The target was the S4 RNA-binding domain of Escherichia coli ribosomal small subunit pseudouridine synthase A.

Target sequence: MRLDKFIAQQLGVSRAIAGREIRGNRVTVDGEIVRNAAFKLLPEHDVAYDGNPLAQQHGPRYFMLNKP

Starting antibody Fv, numbered sequentially along each chain: VH: QVQLQESGAGLVKPSETLSLTCGVAGGFDSDRIYSWIRQPPGKGLEWIGEIEIGTSPKYNPSLKSRVTISVDTSKSQFSLKLSSVTAADTAVYYCARDDDIDGDTIPAAYWGQGTLVTVSS VL: DIQMTQSPSILSASVGDRVTITCRASQSVFGFLAWYQQKPGKAPTLVIYDASSLASGVPSRFSGTESGTEFTLTISSLQPDDFATYYCQQYAFKPFTFGQGTKLEIK

Here is the predicted structure of the unmutated complex.
Amino acid sequence: MRLDKFIAQQLGVSRAIAGREIRGNRVTVDGEIVRNAAFKLLPEHDVAYDGNPLAQQHGPRYFMLNKP
Amino acid sequence: QVQLQESGAGLVKPSETLSLTCGVAGGFDSDRIYSWIRQPPGKGLEWIGEIEIGTSPKYNPSLKSRVTISVDTSKSQFSLKLSSVTAADTAVYYCARDDDIDGDTIPAAYWGQGTLVTVSS
Amino acid sequence: DIQMTQSPSILSASVGDRVTITCRASQSVFGFLAWYQQKPGKAPTLVIYDASSLASGVPSRFSGTESGTEFTLTISSLQPDDFATYYCQQYAFKPFTFGQGTKLEIK
């Protein structure tokens, strides 16, 4: 799955907004900042948004929408 | 090079279902978003909805109860069905695909030529 | 839904003029704003994305700006090929919405 697609689903935002968050250094994969919206996300990758882990399952994403 | 082309009946009777297919020459890209947009004659554009392979379609709430968007990956086609049509549904219908420019997703960056669907008795 | 309001609805101008079309969003769209050009009988084509970025193959006389919820499309020296209808579109939040259009006509 593309990283921007995953972030869009997790945050409940458009793919365009997710891409901006990724390029804004807000997303890490296995502890490293990833700026490539097209990054191929694998099931074993650990994804975090502003340091908060994102599970590869549906979670509480509404509180994320209030950021910047 | 991707090319999109709409096809389907150009005349639909009131209360029936409008049905269109968009052929995607150059093949589907599972990382892209495919959408339907319509334009009543002499008027502006309305986003109907979109689909991404492997996800549920998303619809304009104004049409959600009447619209279905689906894909056939084996034929590189996606479709629109709009049920219970009235004269207000007469429009040019476009299919479209997003683009990825410098990591930005740009919806409706590529358009088909459009097909007029008239709802008339 | 985010309403996109364009002004003017019709703009008459001559070749060589500098023209500006305005699009106002009813709330913040975070710069996720596109401009499309449409000629009679044709599909729209992308001119500007990300509020100010020029699409591939679009002449440099086209430019876009953003100030809060107000967006502009400017053509610095109008050419015959530029007479068309222009639409803005926000793509931040679904449903994605278009402005009602601005018809740019020869004076």

All structures and binding effects here were computed rather than measured, and they could be mistaken.

## Variant 1: heavy 53 and 104

In terms of predicted binding, aspartate in place of heavy Ile53 with arginine in place of heavy Asp104 was a large improvement over the start. The starting design could not be placed reliably on the target, so there were no earlier contacts to compare. Heavy Asp53 made a backbone hydrogen bond to target Lys5, and heavy Arg104 lay against target Arg23 despite their shared charge. Neither mutation could be credited alone. This variant became the current lead.

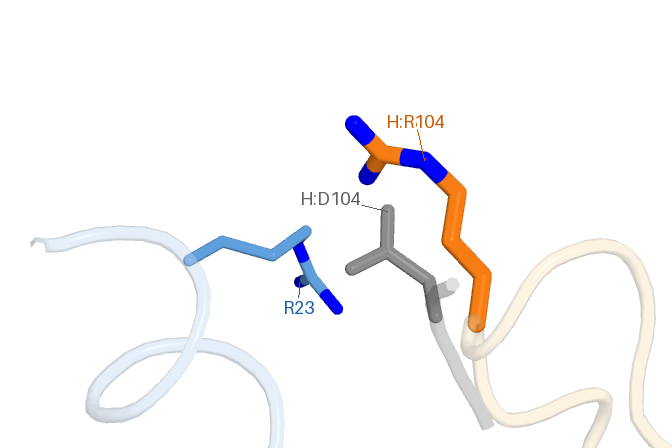
Arginine in place of heavy Asp104 beside target Arg23, with the old side chain gray, the new one orange and the target blue. These views use one predicted model apiece and draw its polar contacts as dashes; the discussion ignores those that don't recur across predictions.

## Variant 2: heavy 103, light 32 and 91

Tyrosine in place of heavy Gly103, valine in place of light Phe32 and asparagine in place of light Tyr91 were worth a look, because together they greatly impaired predicted binding. Light Phe32 had covered target Ala16, Ile17 and Arg20, whereas valine reached only Ile17. Light Asn91 traded packing on target Ala16 for a backbone hydrogen bond to Ser14, and heavy Tyr103 rested on target Asn36, losing glycine's backbone bond to Arg23. Stripping aromatic cover from the target helix was a plausible cause. The lead stood.

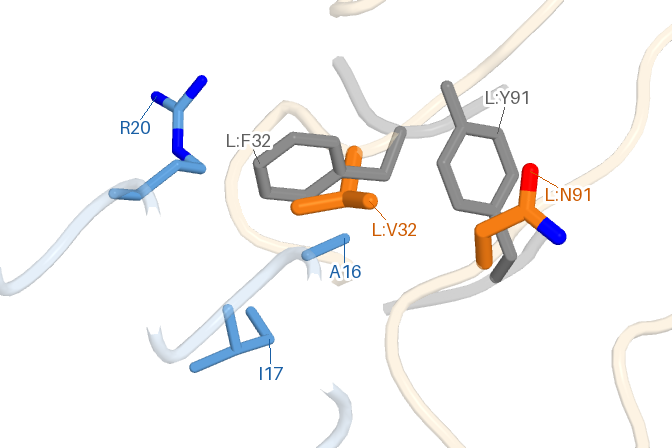
Valine in place of light Phe32 and asparagine in place of light Tyr91, with target Ala16, Ile17 and Arg20.

## Variant 3: heavy 52 and 55, light 94

Taken as a set, serine in place of heavy Glu52, glycine in place of heavy Thr55 and tyrosine in place of light Lys94 appeared to favor modelled binding. The smaller heavy residues gave up a salt bridge to target Arg15 and packing against Lys5 and Gln9. Light Tyr94 settled on target Val13 and Ser14, where lysine had only grazed Ser14. The added ring, and one less positive charge facing a basic surface, may have outweighed those losses. All three mutations were carried forward.

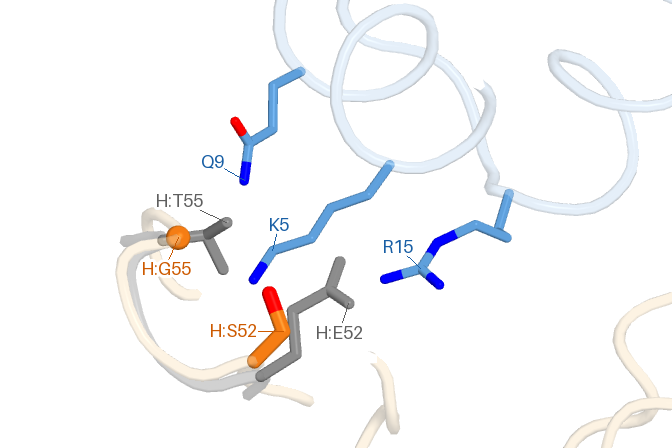
Serine in place of heavy Glu52 and glycine in place of heavy Thr55, with target Lys5, Gln9 and Arg15.

## Variant 4: heavy 32 and 55

When tryptophan in place of heavy Arg32 and glutamine in place of heavy Gly55 were introduced, predicted binding stayed about the same. Tryptophan removed a positive charge near target Arg2 but only brushed Arg15. Heavy Gln55 packed against and hydrogen-bonded to target Lys5 and Gln9, where glycine had offered almost nothing. These apparently helpful changes did not explain the flat result, and neither was kept.

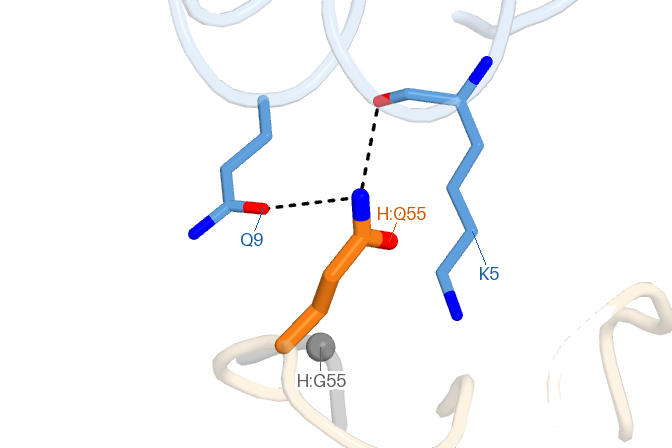
Glutamine in place of heavy Gly55, with target Lys5 and Gln9.

## Variant 5: heavy 52 and 104, light 94

For glutamate in place of heavy Ser52, glutamate in place of heavy Arg104 and phenylalanine in place of light Tyr94, the computed change in binding was a decrease. Heavy Glu52 formed salt bridges with target Lys5 and Arg15, and heavy Glu104 formed one with target Arg23. However, light Phe94 lacked tyrosine's contact with target Val13, and light Phe30 stopped packing against target Ile17 and Arg20. The new charge pairs seemingly could not repay the lost packing, and the lead was unchanged.

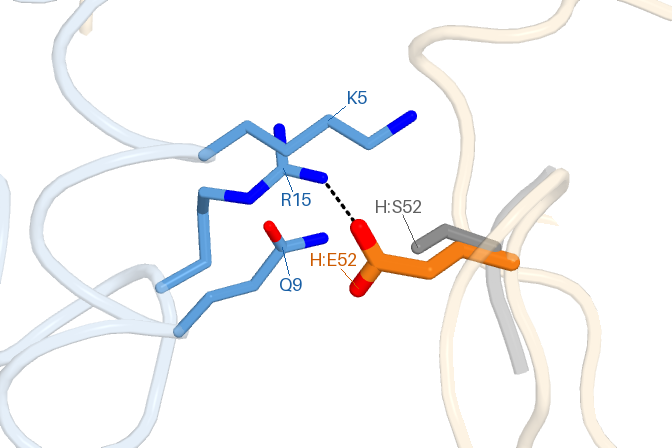
Glutamate in place of heavy Ser52, with target Lys5, Gln9 and Arg15.

## Variant 6: heavy 33, light 93

Once the binder took on aspartate in place of heavy Ile33 and tyrosine in place of light Phe93, its predicted engagement with the target was enhanced. Heavy Asp33 turned a nonpolar contact with target Arg15 into a salt bridge, while heavy Asp31 and Asp100 gained contacts with target Arg2. Light Tyr93 touched target Ile17 less than phenylalanine had. A better fit around the two arginines was one possible reason, though neither mutation was tested alone. Both entered the current lead.

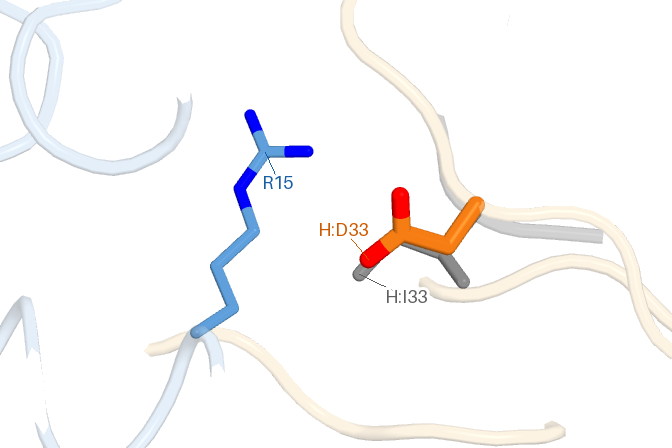
Aspartate in place of heavy Ile33, with target Arg15.

## Variant 7: heavy 100 and 105

In terms of modelled binding, glutamate in place of heavy Asp100 with glutamine in place of heavy Thr105 was a step backward from the current lead. The longer acid bridged to target Arg15 as well as Arg2, but also approached the target's negatively charged Asp4. Heavy Thr105 had hydrogen-bonded to that aspartate and leaned on target Arg15, and glutamine did neither. Exchanging a hydrogen bond for repulsion may have caused the decline. The pair was dropped.

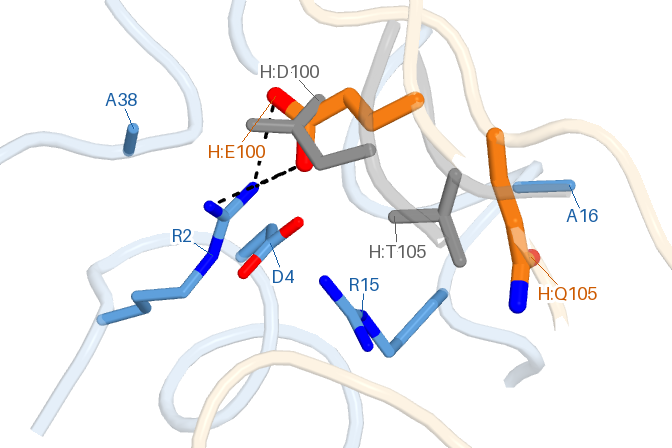
Glutamate in place of heavy Asp100 and glutamine in place of heavy Thr105, with target Arg2, Asp4 and Arg15.

## Variant 8: heavy 32 and 52

Glutamate in place of heavy Arg32 and tryptophan in place of heavy Ser52 deserved a look, because they sharply impaired predicted binding. Glutamate removed the like-charge pairing with target Arg2 but made little contact itself. Tryptophan pressed against target Lys5, Ala8 and Arg15, where serine had hardly touched. Meanwhile heavy Ser30 and Asp53 lost their backbone hydrogen bonds to target Lys5, and heavy Asp31 lost its bond to the target's Arg2 backbone. The bulky ring may have displaced both loops. Neither mutation was retained.

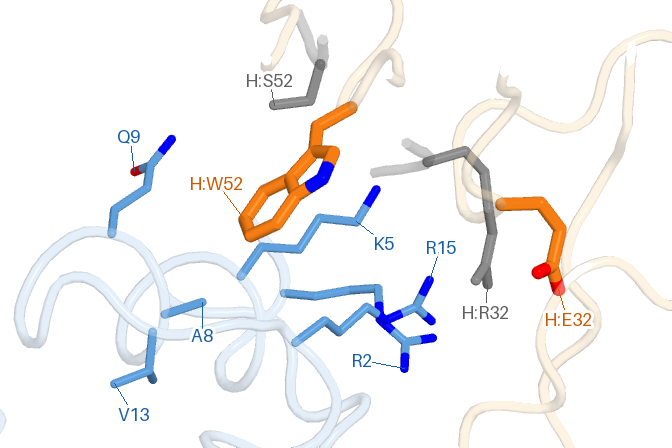
Tryptophan in place of heavy Ser52 and glutamate in place of heavy Arg32, with target Arg2, Lys5, Ala8 and Arg15.

## Variant 9: heavy 30, 52 and 99

Taken together, proline in place of heavy Ser30, glutamate in place of heavy Ser52 and arginine in place of heavy Asp99 appeared neutral for predicted binding. Proline preserved the backbone hydrogen bond to target Lys5, and heavy position 99 made no lasting contact with either residue. Heavy Glu52 packed against target Lys5 and Gln9 and hydrogen-bonded to the latter, but heavy Asp53 lost its bond to target Lys5. Gains and losses may have cancelled, and the lead stayed.

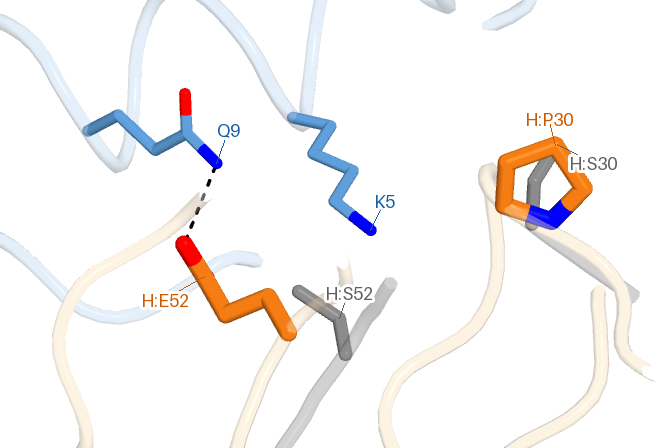
Glutamate in place of heavy Ser52 and proline in place of heavy Ser30, with target Lys5 and Gln9.

## Variant 10: heavy 33, light 30

With glutamate in place of heavy Asp33 and tyrosine in place of light Phe30, binding was expected to stay about the same. Both mutations were conservative: the longer acid still paired with target Arg15, and the hydroxylated ring still covered target Ile17 and Arg20. Both positions seemed to tolerate modest changes that preserved their chemistry. The variant was not adopted.

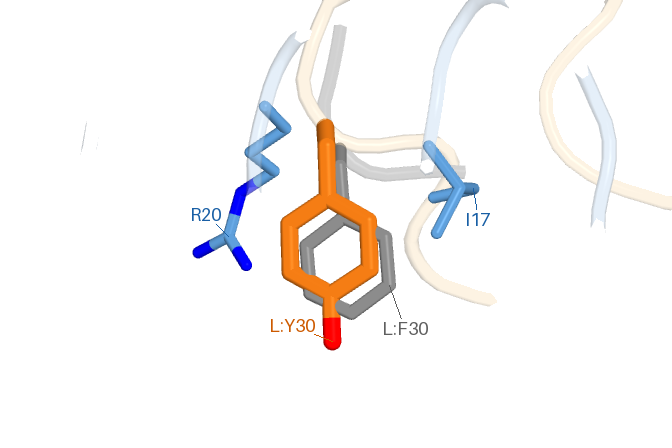
Tyrosine in place of light Phe30, with target Ile17 and Arg20.

## Variant 11: heavy 32 and 100, light 91

For glutamine in place of heavy Arg32, glutamine in place of heavy Asp100 and valine in place of light Tyr91, the prediction was a decrease in binding. Heavy Gln32 removed a positive charge near target Arg2, but heavy Gln100 exchanged the salt bridge to that arginine for a backbone hydrogen bond. Light Val91 scarcely reached target Ala16, on which tyrosine had rested. Either loss could have contributed, and the current lead remained.

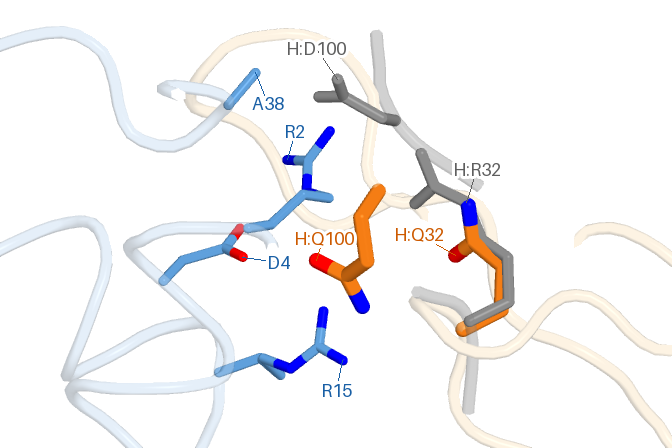
Glutamine in place of both heavy Asp100 and heavy Arg32, with target Arg2, Asp4, Arg15 and Ala38.

## Variant 12: heavy 99, light 30 and 55

When the binder took on glycine in place of heavy Asp99, leucine in place of light Phe30 and histidine in place of light Ala55, its modelled engagement was slightly enhanced. Leucine kept the packing against target Ile17 and Arg20, so a ring seemed unnecessary there. The other two positions had no stable target contact before or after. Heavy Asp31 gained contact with target Met1, and light Tyr93 with target Ile17, suggesting a small indirect adjustment. This variant became the current lead.

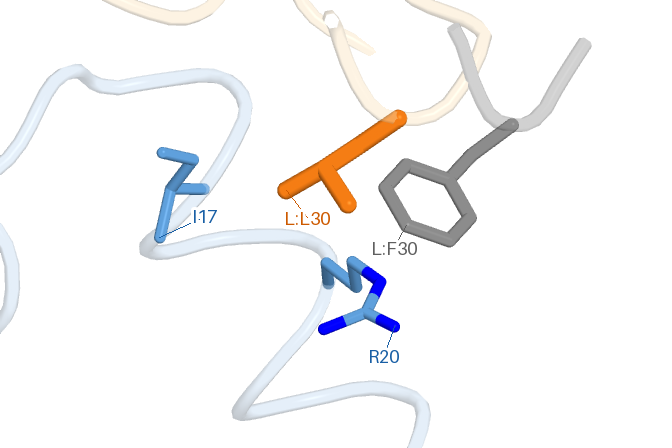
Leucine in place of light Phe30, with target Ile17 and Arg20.

## Variant 13: heavy 53 and 101, light 96

In terms of computed binding, valine in place of heavy Asp53, valine in place of heavy Ile101 and histidine in place of light Phe96 were neither a gain nor a loss. Heavy Val53 kept the backbone hydrogen bond to target Lys5, which evidently needed no acidic side chain. Heavy position 101 still made no consistent contact. Light His96 largely withdrew from target Ser14, perhaps offset by new hydrogen bonds from heavy Gly103 and Thr105. Nothing was carried forward.

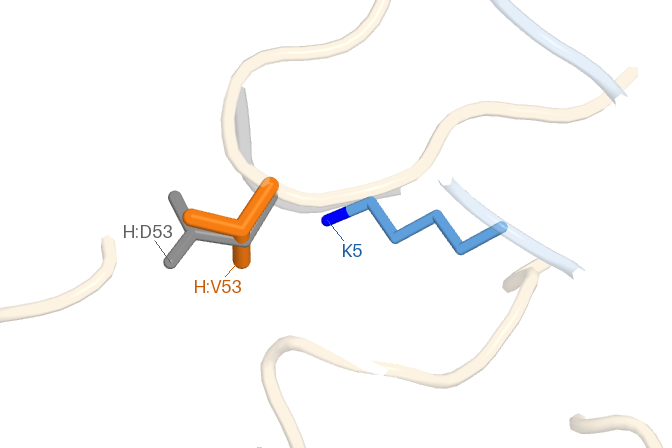
Valine in place of heavy Asp53, with target Lys5.

## Variant 14: heavy 55 and 104, light 32

Serine in place of heavy Gly55, serine in place of heavy Arg104 and alanine in place of light Phe32 merited a look, because they severely impaired predicted binding. Heavy Ser55 hydrogen-bonded to target Lys5 and Gln9, and heavy Ser104 replaced packing on target Arg23 with a hydrogen bond. Light Ala32 lost target Ala16 and Arg20, just as valine had in variant 2, and heavy Ser30 and Asp31 also lost contacts. The repeated pattern implicated the missing phenylalanine ring without isolating it. The lead was kept.

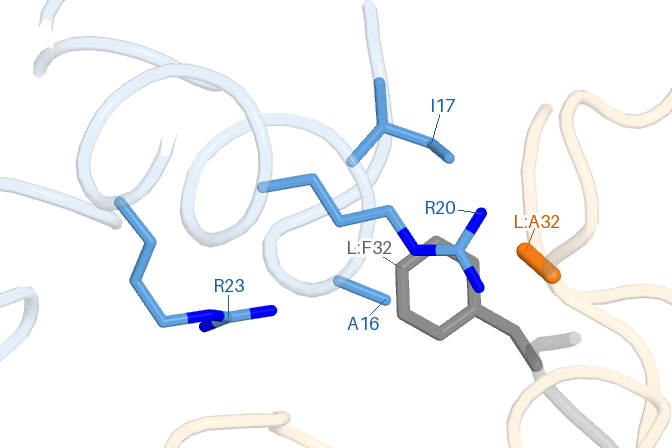
Alanine in place of light Phe32, with target Ala16, Ile17, Arg20 and Arg23.

## Variant 15: heavy 33, 55 and 104

As a group, isoleucine in place of heavy Asp33, valine in place of heavy Gly55 and aspartate in place of heavy Arg104 appeared binding-neutral in the prediction. Isoleucine replaced the salt bridge to target Arg15 with packing, aspartate gained a bridge to target Arg23, and valine only skimmed target Lys5 and Gln9. One bridge may have compensated for the other. Neither heavy Asp33 nor heavy Arg104 looked indispensable, although both stayed in the unchanged lead.

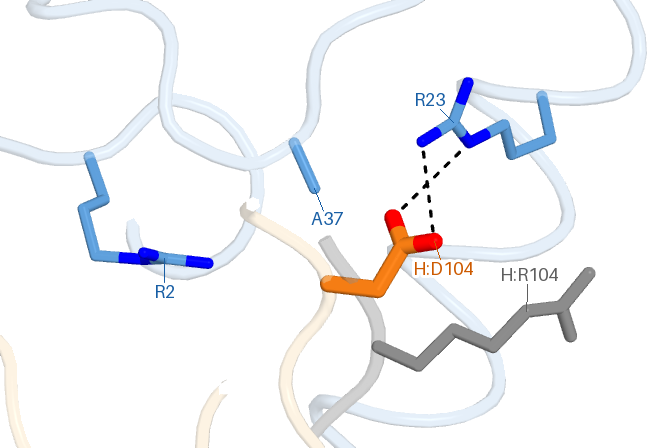
Aspartate in place of heavy Arg104, with target Arg2, Arg23 and Ala37.

## Variant 16: heavy 33 and 100

When glutamine in place of heavy Asp33 and tyrosine in place of heavy Asp100 were introduced, computed binding held roughly level. Both salt bridges disappeared, but glutamine lay against target Arg15, while tyrosine spread over target Arg2, Ala37 and Ala38 and hydrogen-bonded to the Ala38 backbone. Broader packing apparently substituted for charge pairing. The lead did not change.

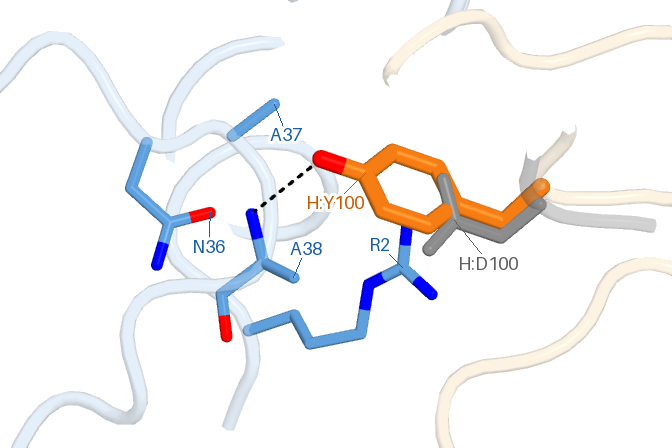
Tyrosine in place of heavy Asp100, with target Arg2, Asn36, Ala37 and Ala38.

## Variant 17: heavy 52 and 103, light 30

For leucine in place of heavy Ser52, valine in place of heavy Gly103 and glutamate in place of light Leu30, the modelled change in binding was a decrease. Both larger heavy residues made only glancing contacts, like their predecessors. Light Glu30 retained packing against target Ile17 and Arg20 and added a salt bridge to the latter. These local contacts did not explain the decline, though heavy Asp53 lost its bond to target Lys5 and heavy Asp31 left target Met1. The mutations were discarded.

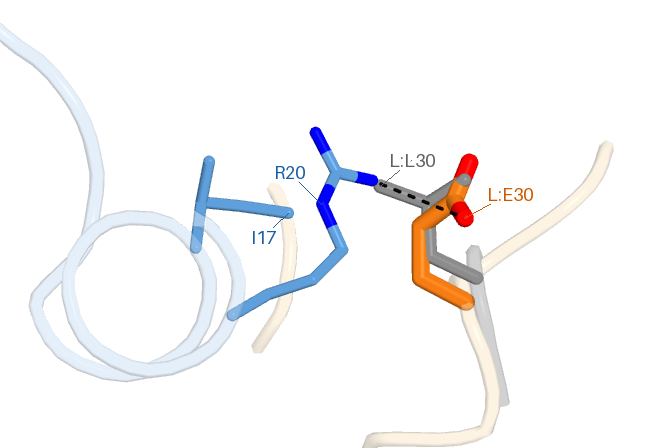
Glutamate in place of light Leu30, with target Ile17 and Arg20.

## The final design and the target's preferences

Variant 12 was the best design overall, with a confidently modelled interface and far better predicted binding than the start. Its mutations gave it heavy Asp33, Ser52, Asp53, Gly55, Gly99 and Arg104, and light Leu30, His55, Tyr93 and Tyr94.

Final sequence: VH: QVQLQESGAGLVKPSETLSLTCGVAGGFDSDRDYSWIRQPPGKGLEWIGEISDGGSPKYNPSLKSRVTISVDTSKSQFSLKLSSVTAADTAVYYCARDGDIDGRTIPAAYWGQGTLVTVSS VL: DIQMTQSPSILSASVGDRVTITCRASQSVLGFLAWYQQKPGKAPTLVIYDASSLHSGVPSRFSGTESGTEFTLTISSLQPDDFATYYCQQYAYYPFTFGQGTKLEIK

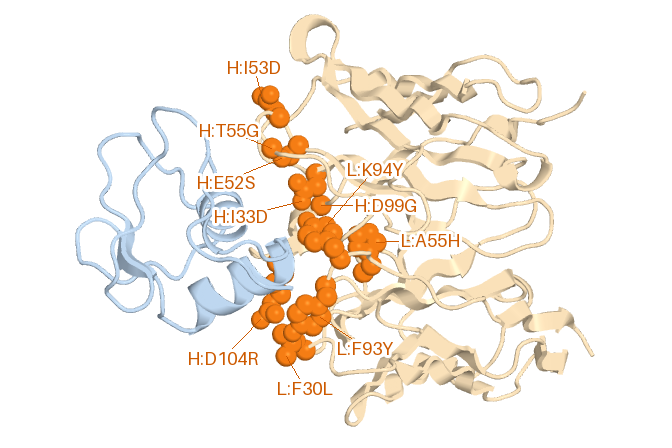
The whole final complex, with the target pale blue, the binder pale orange and side chains that differ from the start as orange spheres.

The predictions favored nonpolar cover over target Ser14, Ala16, Ile17 and Arg20. That meant rings at light 32, 91 and 94, with the strongest case for Phe32, and leucine or an aromatic at light 30. Because mutations always came in groups, these preferences were inferences.

On the heavy side, they favored backbone hydrogen bonds from positions 30 and 53 to target Lys5, heavy Asp31 against target Met1 and Arg2, and heavy Thr105 against target Arg15. Aspartates at heavy 33 and 100 suited target Arg15 and Arg2, although well-packed neutral residues could serve. Serine was the safest choice at heavy 52, while heavy 104 accepted either charge beside target Arg23.

The predictions argued against shrinking light Phe32 or Tyr91, putting bulky hydrophobic residues at heavy 52 or 103, and bringing an acid close to target Asp4. They did not reward extra salt bridges gained at the expense of existing packing or backbone hydrogen bonds.